# Redesigning a minibinder for a Prevotella DUF86 protein

The target is a DUF86 domain-containing protein from an unclassified Prevotella.

Target sequence: MREPLKDKNRLEHIVSAIDIILDRAAGMSLEELTADRMLYGGIVYHTMIIGEAAYKLSQEFVTTHPETPWVKIADMRHHLVHGYYQVDAHIVWLVIQNNLRPLREQVSRYLSETDWEEWEKQKFTPQTNPNRK

Starting binder: QTDEYKDMLIEMIEHFVDMSGGNKKAEALLDKVENTAKSEEELFEMLEELFKIMAEYFKEYDEEDENQ

A model of the two together, with the target as the first chain:
Amino acid sequence: MREPLKDKNRLEHIVSAIDIILDRAAGMSLEELTADRMLYGGIVYHTMIIGEAAYKLSQEFVTTHPETPWVKIADMRHHLVHGYYQVDAHIVWLVIQNNLRPLREQVSRYLSETDWEEWEKQKFTPQTNPNRK
Amino acid sequence: QTDEYKDMLIEMIEHFVDMSGGNKKAEALLDKVENTAKSEEELFEMLEELFKIMAEYFKEYDEEDENQ
């Protein structure tokens, strides 16, 4: 049985997924994004990973970092997983154009400025809020 | 392009197997992709299957947490 991922690891997953998406899709028009269904599916997959990682962050981390809209980011997983073929590709495209770079910069800053040794000493139980409603 | 798509799909399924703690349907799909997928159409069908497996996994995971 694997140990639950910690807040640091969740943030690292967000950055990695953003980098994959931007490497593959930055600068694409909406038409280009949807022309290759395999690439589009890969973009949607990594967008869901960002949402899942945000969903699994501790409540303490979320409330300490309110600049980032964690609840909205986490909701992407729910919408994409249950409606992948029905999701408006224009919305996915807007996320790529407008939201990923600012998010990457915020998360990279959080990673660099947080004393992870001190953060991980706190008495957080394993991530216990995947059903934050 | 087919080899590139296949590699991409394998990486995604491997990542999901790890994230899900060894999801058995995803492990079987990985085997299927590695051994049988030969065309873009077949790869796309398997990508769609991955999303179905993921939807099932997230639904079960969410339900388990609600019961605790």

Every structure and binding outcome described here was computed, not measured.

## Step 1: H15V

His15, in the binder's first helix, hydrogen-bonded to the target's Tyr45 and rested against its Ile49. With valine there, the design ranked worse. Val15 only grazed Tyr45, and its short, nonpolar side chain could not form the hydrogen bond, which probably explains the drop.

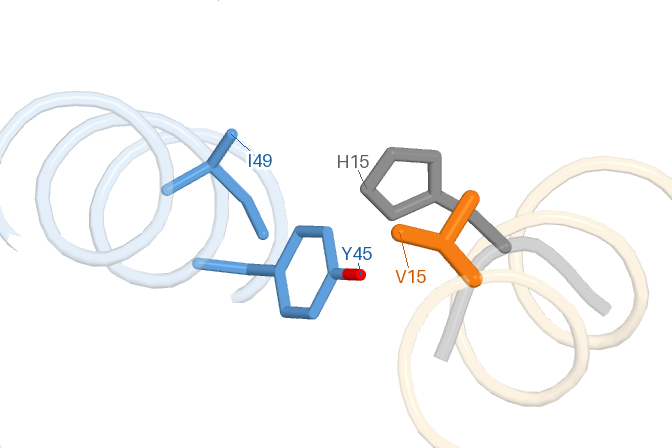
H15V beside the target's Tyr45 and Ile49, with the old side chain in gray, the new one in orange and target residues in blue. Here and below, any dashes link polar atoms that lie close in one sampled model; the text follows the consensus of the predictions, so the two can differ.

## Step 2: Y5F

This change removed the hydroxyl from the binder's Tyr5, a first-helix residue that hydrogen-bonded to the target's Asp36 and lay against Asp36 and Met38. Predicted affinity was lower. Phe5 kept Met38 but lost Asp36, and the binder's Leu43 also came away from Met38. The hydroxyl likely anchored this end of the helix to the aspartate.

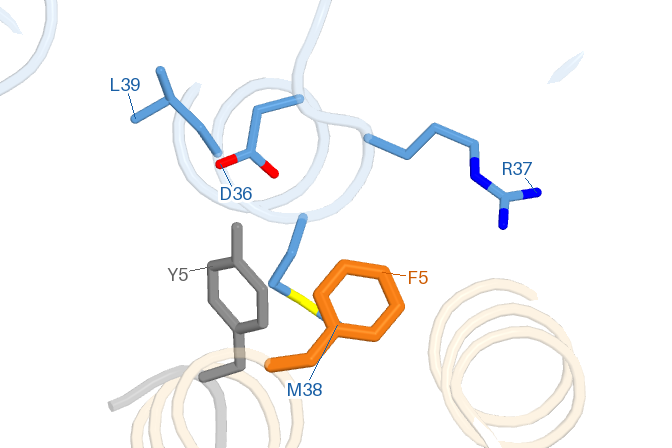
Y5F with the target's Asp36, Arg37, Met38 and Leu39.

## Step 3: A55D

Ala55, in the binder's third helix, only brushed the target's Val81. Aspartate left the ranking about the same. It leaned on Val81 and hydrogen-bonded to the target's His82, but the cost of stripping water from a charged group may have offset those gains.

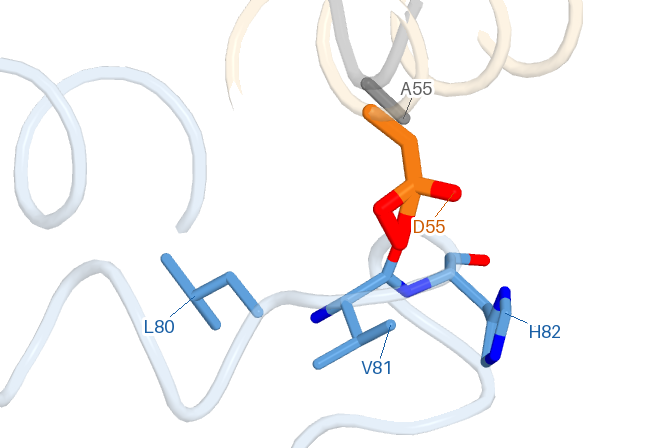
A55D near the target's Leu80, Val81 and His82.

## Step 4: D18P

Proline replaced the binder's Asp18, which formed a salt bridge from the first helix to the target's Arg2. The predicted effect was neutral. Pro18 made no lasting contact with the target, while the binder's Tyr61 and Asp65 picked up the target's Tyr55. Either the bridge was worth little or these distant gains compensated.

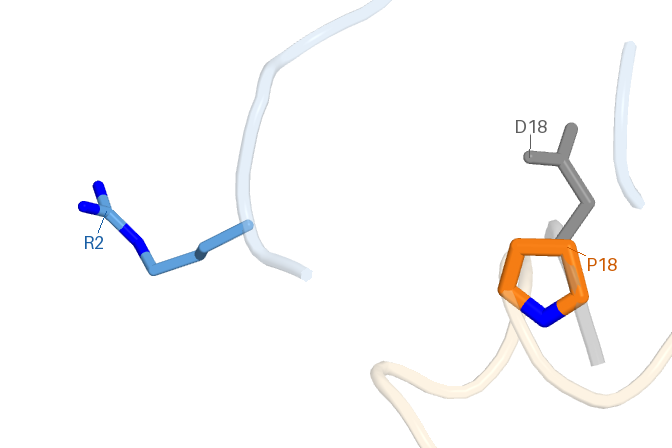
D18P and the target's Arg2.

## Step 5: A55G

Glycine took away the methyl group of the binder's Ala55, which lightly touched the target's Val81. Predicted affinity was essentially unchanged. Gly55 still skimmed Val81, and the binder's Phe44 gained contact with the target's Tyr84. The methyl apparently contributed little.

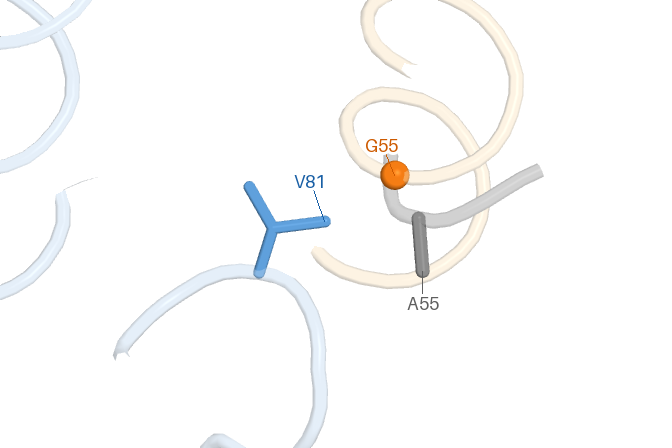
A55G next to the target's Val81.

## Step 6: L47F

Leu47, in the binder's third helix, sat against the target's Met38 and Gly41. Phenylalanine ranked far worse. The ring reached further, adding the target's Gly42 and Tyr84, but the binder's Leu43 lost Met38 and its Phe51 lost Gly41. Glycines let a partner helix approach closely, and the larger ring probably crowded that fit.

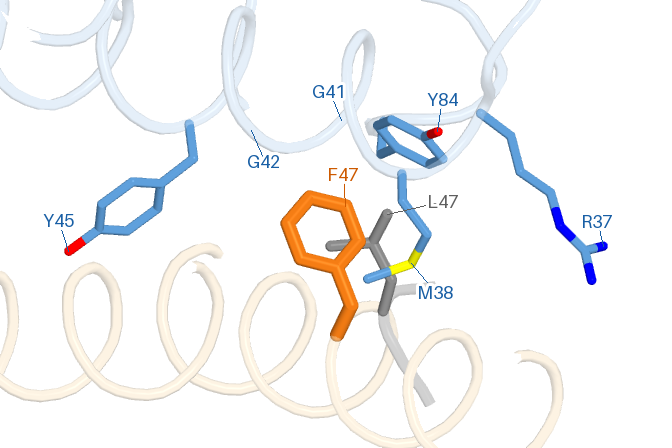
L47F among the target's Arg37, Met38, Gly41, Gly42, Tyr45 and Tyr84.

## Step 7: F51W

One helical turn along, the binder's Phe51 nestled among the target's Gly41, Val44, Tyr45, Met48 and Tyr84. The predicted effect of tryptophan was negative. It kept Val44, Tyr45 and Met48 and reached Gly83, but gave up Gly41 and Tyr84. The double ring seemed too large to settle where phenylalanine had.

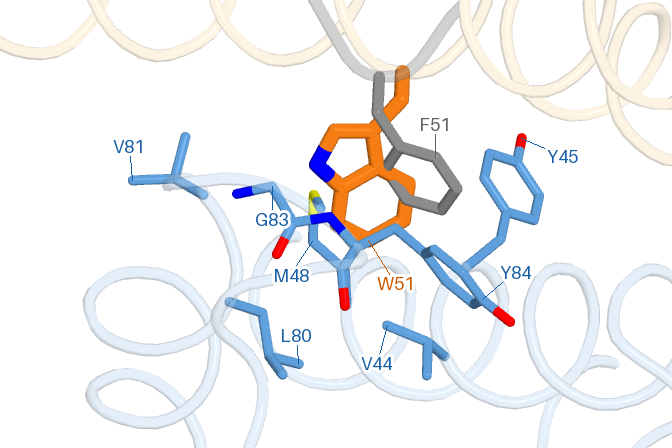
F51W with the target's Val44, Tyr45, Met48, Leu80, Val81, Gly83 and Tyr84.

## Step 8: M19I

The binder's Met19, in the first helix, lay against the target's Ile49. Isoleucine gave higher predicted affinity, and M19I was carried forward. Ile19 hardly reached Ile49, but the binder's His15 now pressed against the target's Tyr45. The shorter side chain may have let its neighbor settle, since its own contacts did not explain the gain.

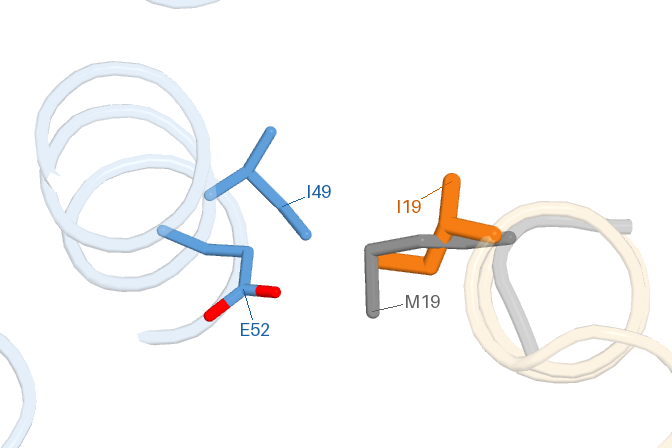
M19I near the target's Ile49 and Glu52.

## Step 9: M54Q

Met54, in the binder's third helix, rested on the target's Tyr45 and Met48. With glutamine, predicted affinity was much lower. Gln54 touched the same residues, but the binder moved on the target. Its His15 no longer pressed against Tyr45, its Phe16 lost a backbone hydrogen bond to that tyrosine, and its Phe58 left the target's Arg77. A polar amide probably suited this greasy patch poorly.

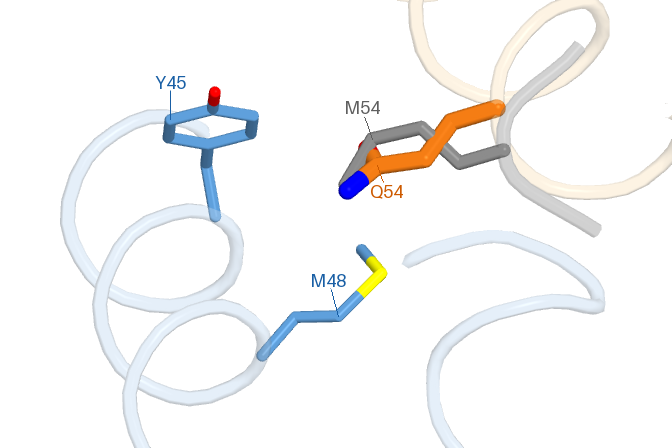
M54Q against the target's Tyr45 and Met48.

## Step 10: H15Q

In the best design so far, the binder's His15 hydrogen-bonded to the target's Tyr45 and touched both Tyr45 and Ile49. Glutamine ranked better, so H15Q joined M19I. Gln15 let go of Ile49 but, unlike valine, preserved the hydrogen bond and close contact with Tyr45. Its flexible amide may have made that bond more comfortably. The binder's Tyr61 also gained contact with the target's Tyr55.

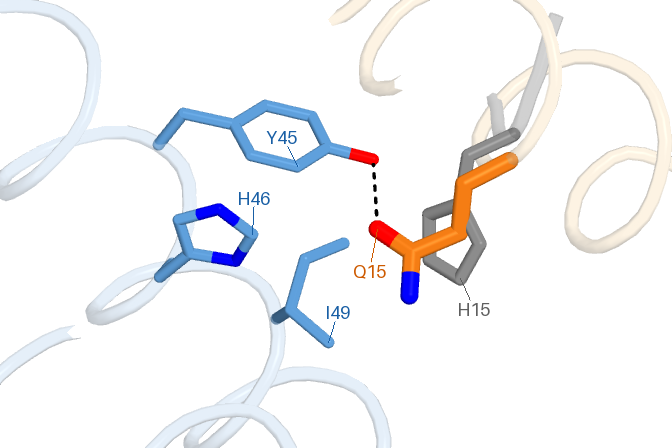
H15Q with the target's Tyr45, His46 and Ile49.

## Step 11: A55I

The binder's Ala55, by now resting on the target's Val81, became isoleucine. The ranking hardly moved. Ile55 added the target's Tyr84 and the binder's Phe58 reached the target's Met48, while the binder's Glu48 lost the target's Tyr85. With aspartate and glycine also neutral, this position appeared to tolerate very different side chains.

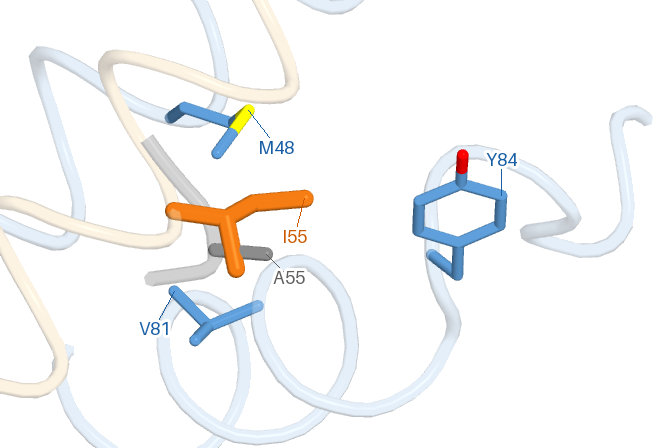
A55I beside the target's Met48, Val81 and Tyr84.

## Step 12: F44Y

This change added a hydroxyl to the binder's Phe44, a third-helix residue touching the target's Arg37, Met38 and Tyr84. Predicted affinity stayed about level. Tyr44 held Arg37 and Met38, lost Tyr84 and formed no hydrogen bond to the target. The ring, common to both residues, probably did the useful work.

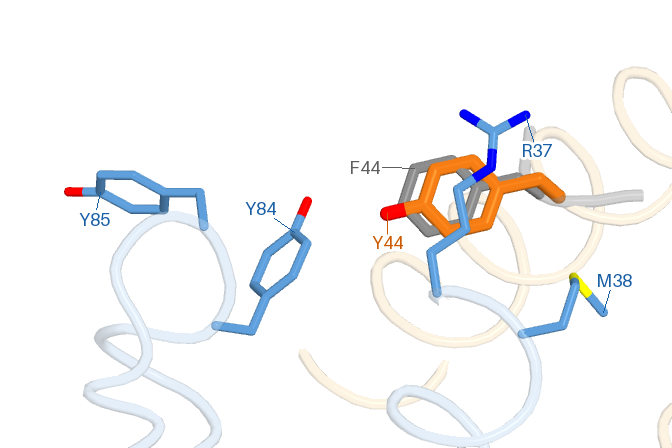
F44Y with the target's Arg37, Met38, Tyr84 and Tyr85.

## Step 13: L47D

Aspartate replaced the binder's Leu47, which still lay against the target's Met38 and Gly41. The predicted effect was strongly negative. Asp47 made only faint contact with either, so the change likely traded hydrophobic packing for a poorly accommodated charge. Taken with L47F, this suggested that both size and nonpolar character mattered here.

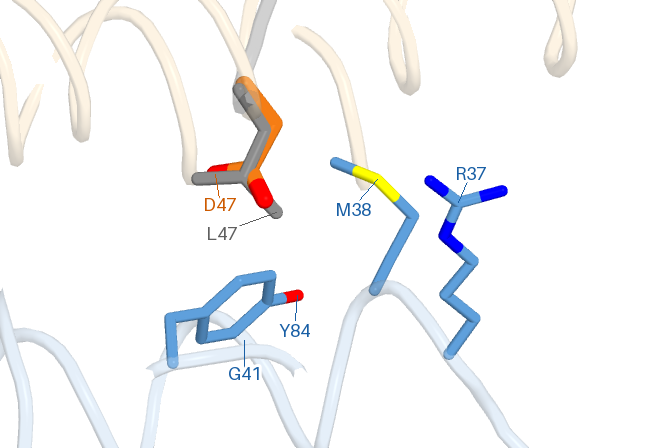
L47D among the target's Arg37, Met38, Gly41 and Tyr84.

## Step 14: E60V

Glu60, in the binder's third helix, had no persistent contact with the target. Valine ranked about the same. It found no partner either, as might be expected for a position outside the interface.

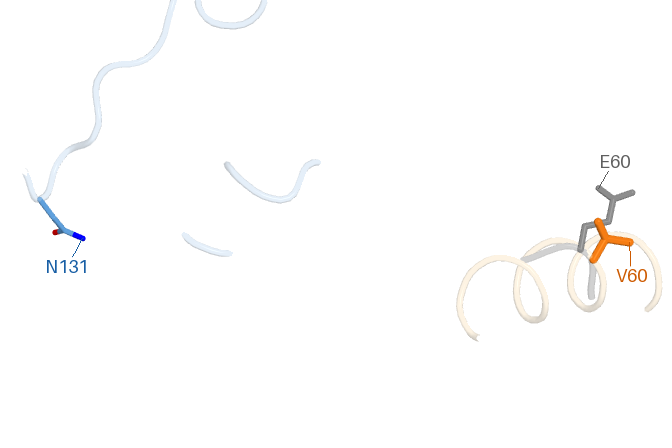
E60V and the target's Asn131.

## Step 15: Y61E

The binder's Tyr61, late in the third helix, lay against the target's Tyr55 and Lys56. Predicted affinity was higher with glutamate, and Y61E was kept. Glu61 formed salt bridges with the target's Lys56 and Arg77, stayed against Tyr55 and added a hydrogen bond to it involving the backbone. Pairing with these positive charges probably outweighed repulsion from the target's nearby Glu52. Elsewhere, the binder's Tyr5 and Phe58 gained the target's Leu39 and Met48, respectively.

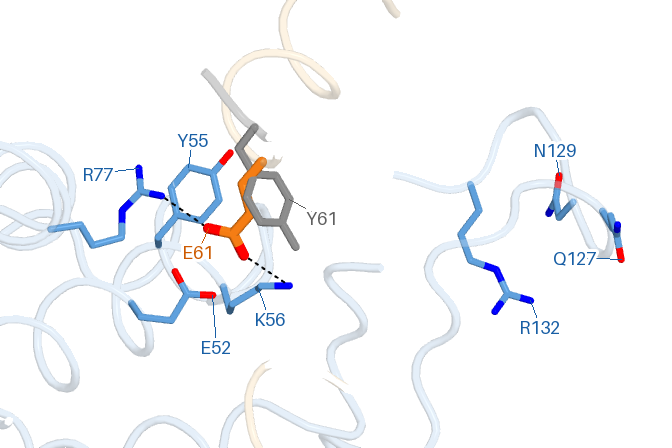
Y61E with the target's Glu52, Tyr55, Lys56, Arg77, Gln127, Asn129 and Arg132.

## Step 16: L43I

Leu43, in the binder's third helix, touched the target's Met38. Swapping it for isoleucine had no clear predicted effect. Ile43 kept the contact, suggesting that either branching pattern could cover the methionine.

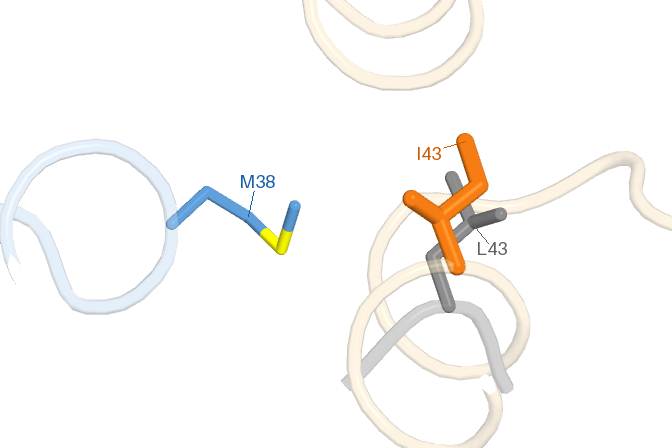
L43I against the target's Met38.

## The resulting design

The best design overall combined M19I, H15Q and Y61E. It ranked far better than the starting binder, and its interface was predicted with confidence.

Final binder: QTDEYKDMLIEMIEQFVDISGGNKKAEALLDKVENTAKSEEELFEMLEELFKIMAEYFKEEDEEDENQ

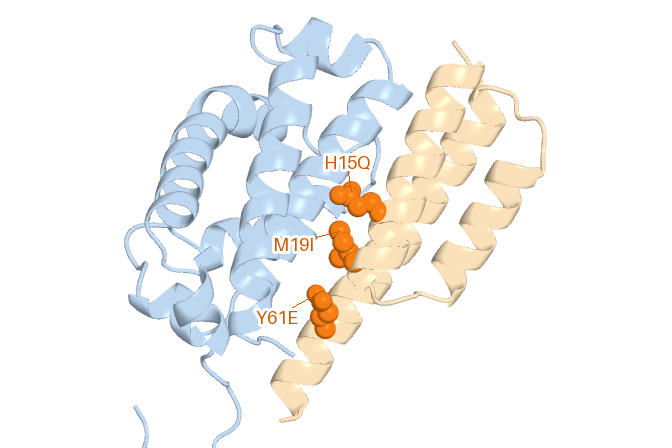
The final complex, with the target in pale blue, the binder in pale orange and side chains that differ from the start as orange spheres.

## What this target wants from a binder

The predictions favored a closely fitted hydrophobic core along the target's helical surface from Met38 to Met48. On the binder, that meant Leu47 against the target's Met38 and Gly41, Phe51 reaching its Val44 and Tyr84, and Met54 over its Tyr45 and Met48. Larger rings at 47 or 51, a charge at 47 and an amide at 54 all lowered predicted affinity and look best avoided.

Around that core, the predictions favored polar groups with specific partners: the binder's Tyr5 for the target's Asp36, Gln15 for Tyr45, and Glu61 for Lys56 and Arg77. Removing the hydrogen-bonding group at 5 or 15 was unfavorable. Isoleucine was preferred to methionine at binder position 19, though the reason remained uncertain.

Binder positions 18, 43, 44, 55 and 60 tolerated the changes tried, but only close relatives were tested at 43 and 44. Extra contacts alone were a poor guide to predicted affinity, which seemed to depend more on preserving the core's fit and matching the chemistry at its edges.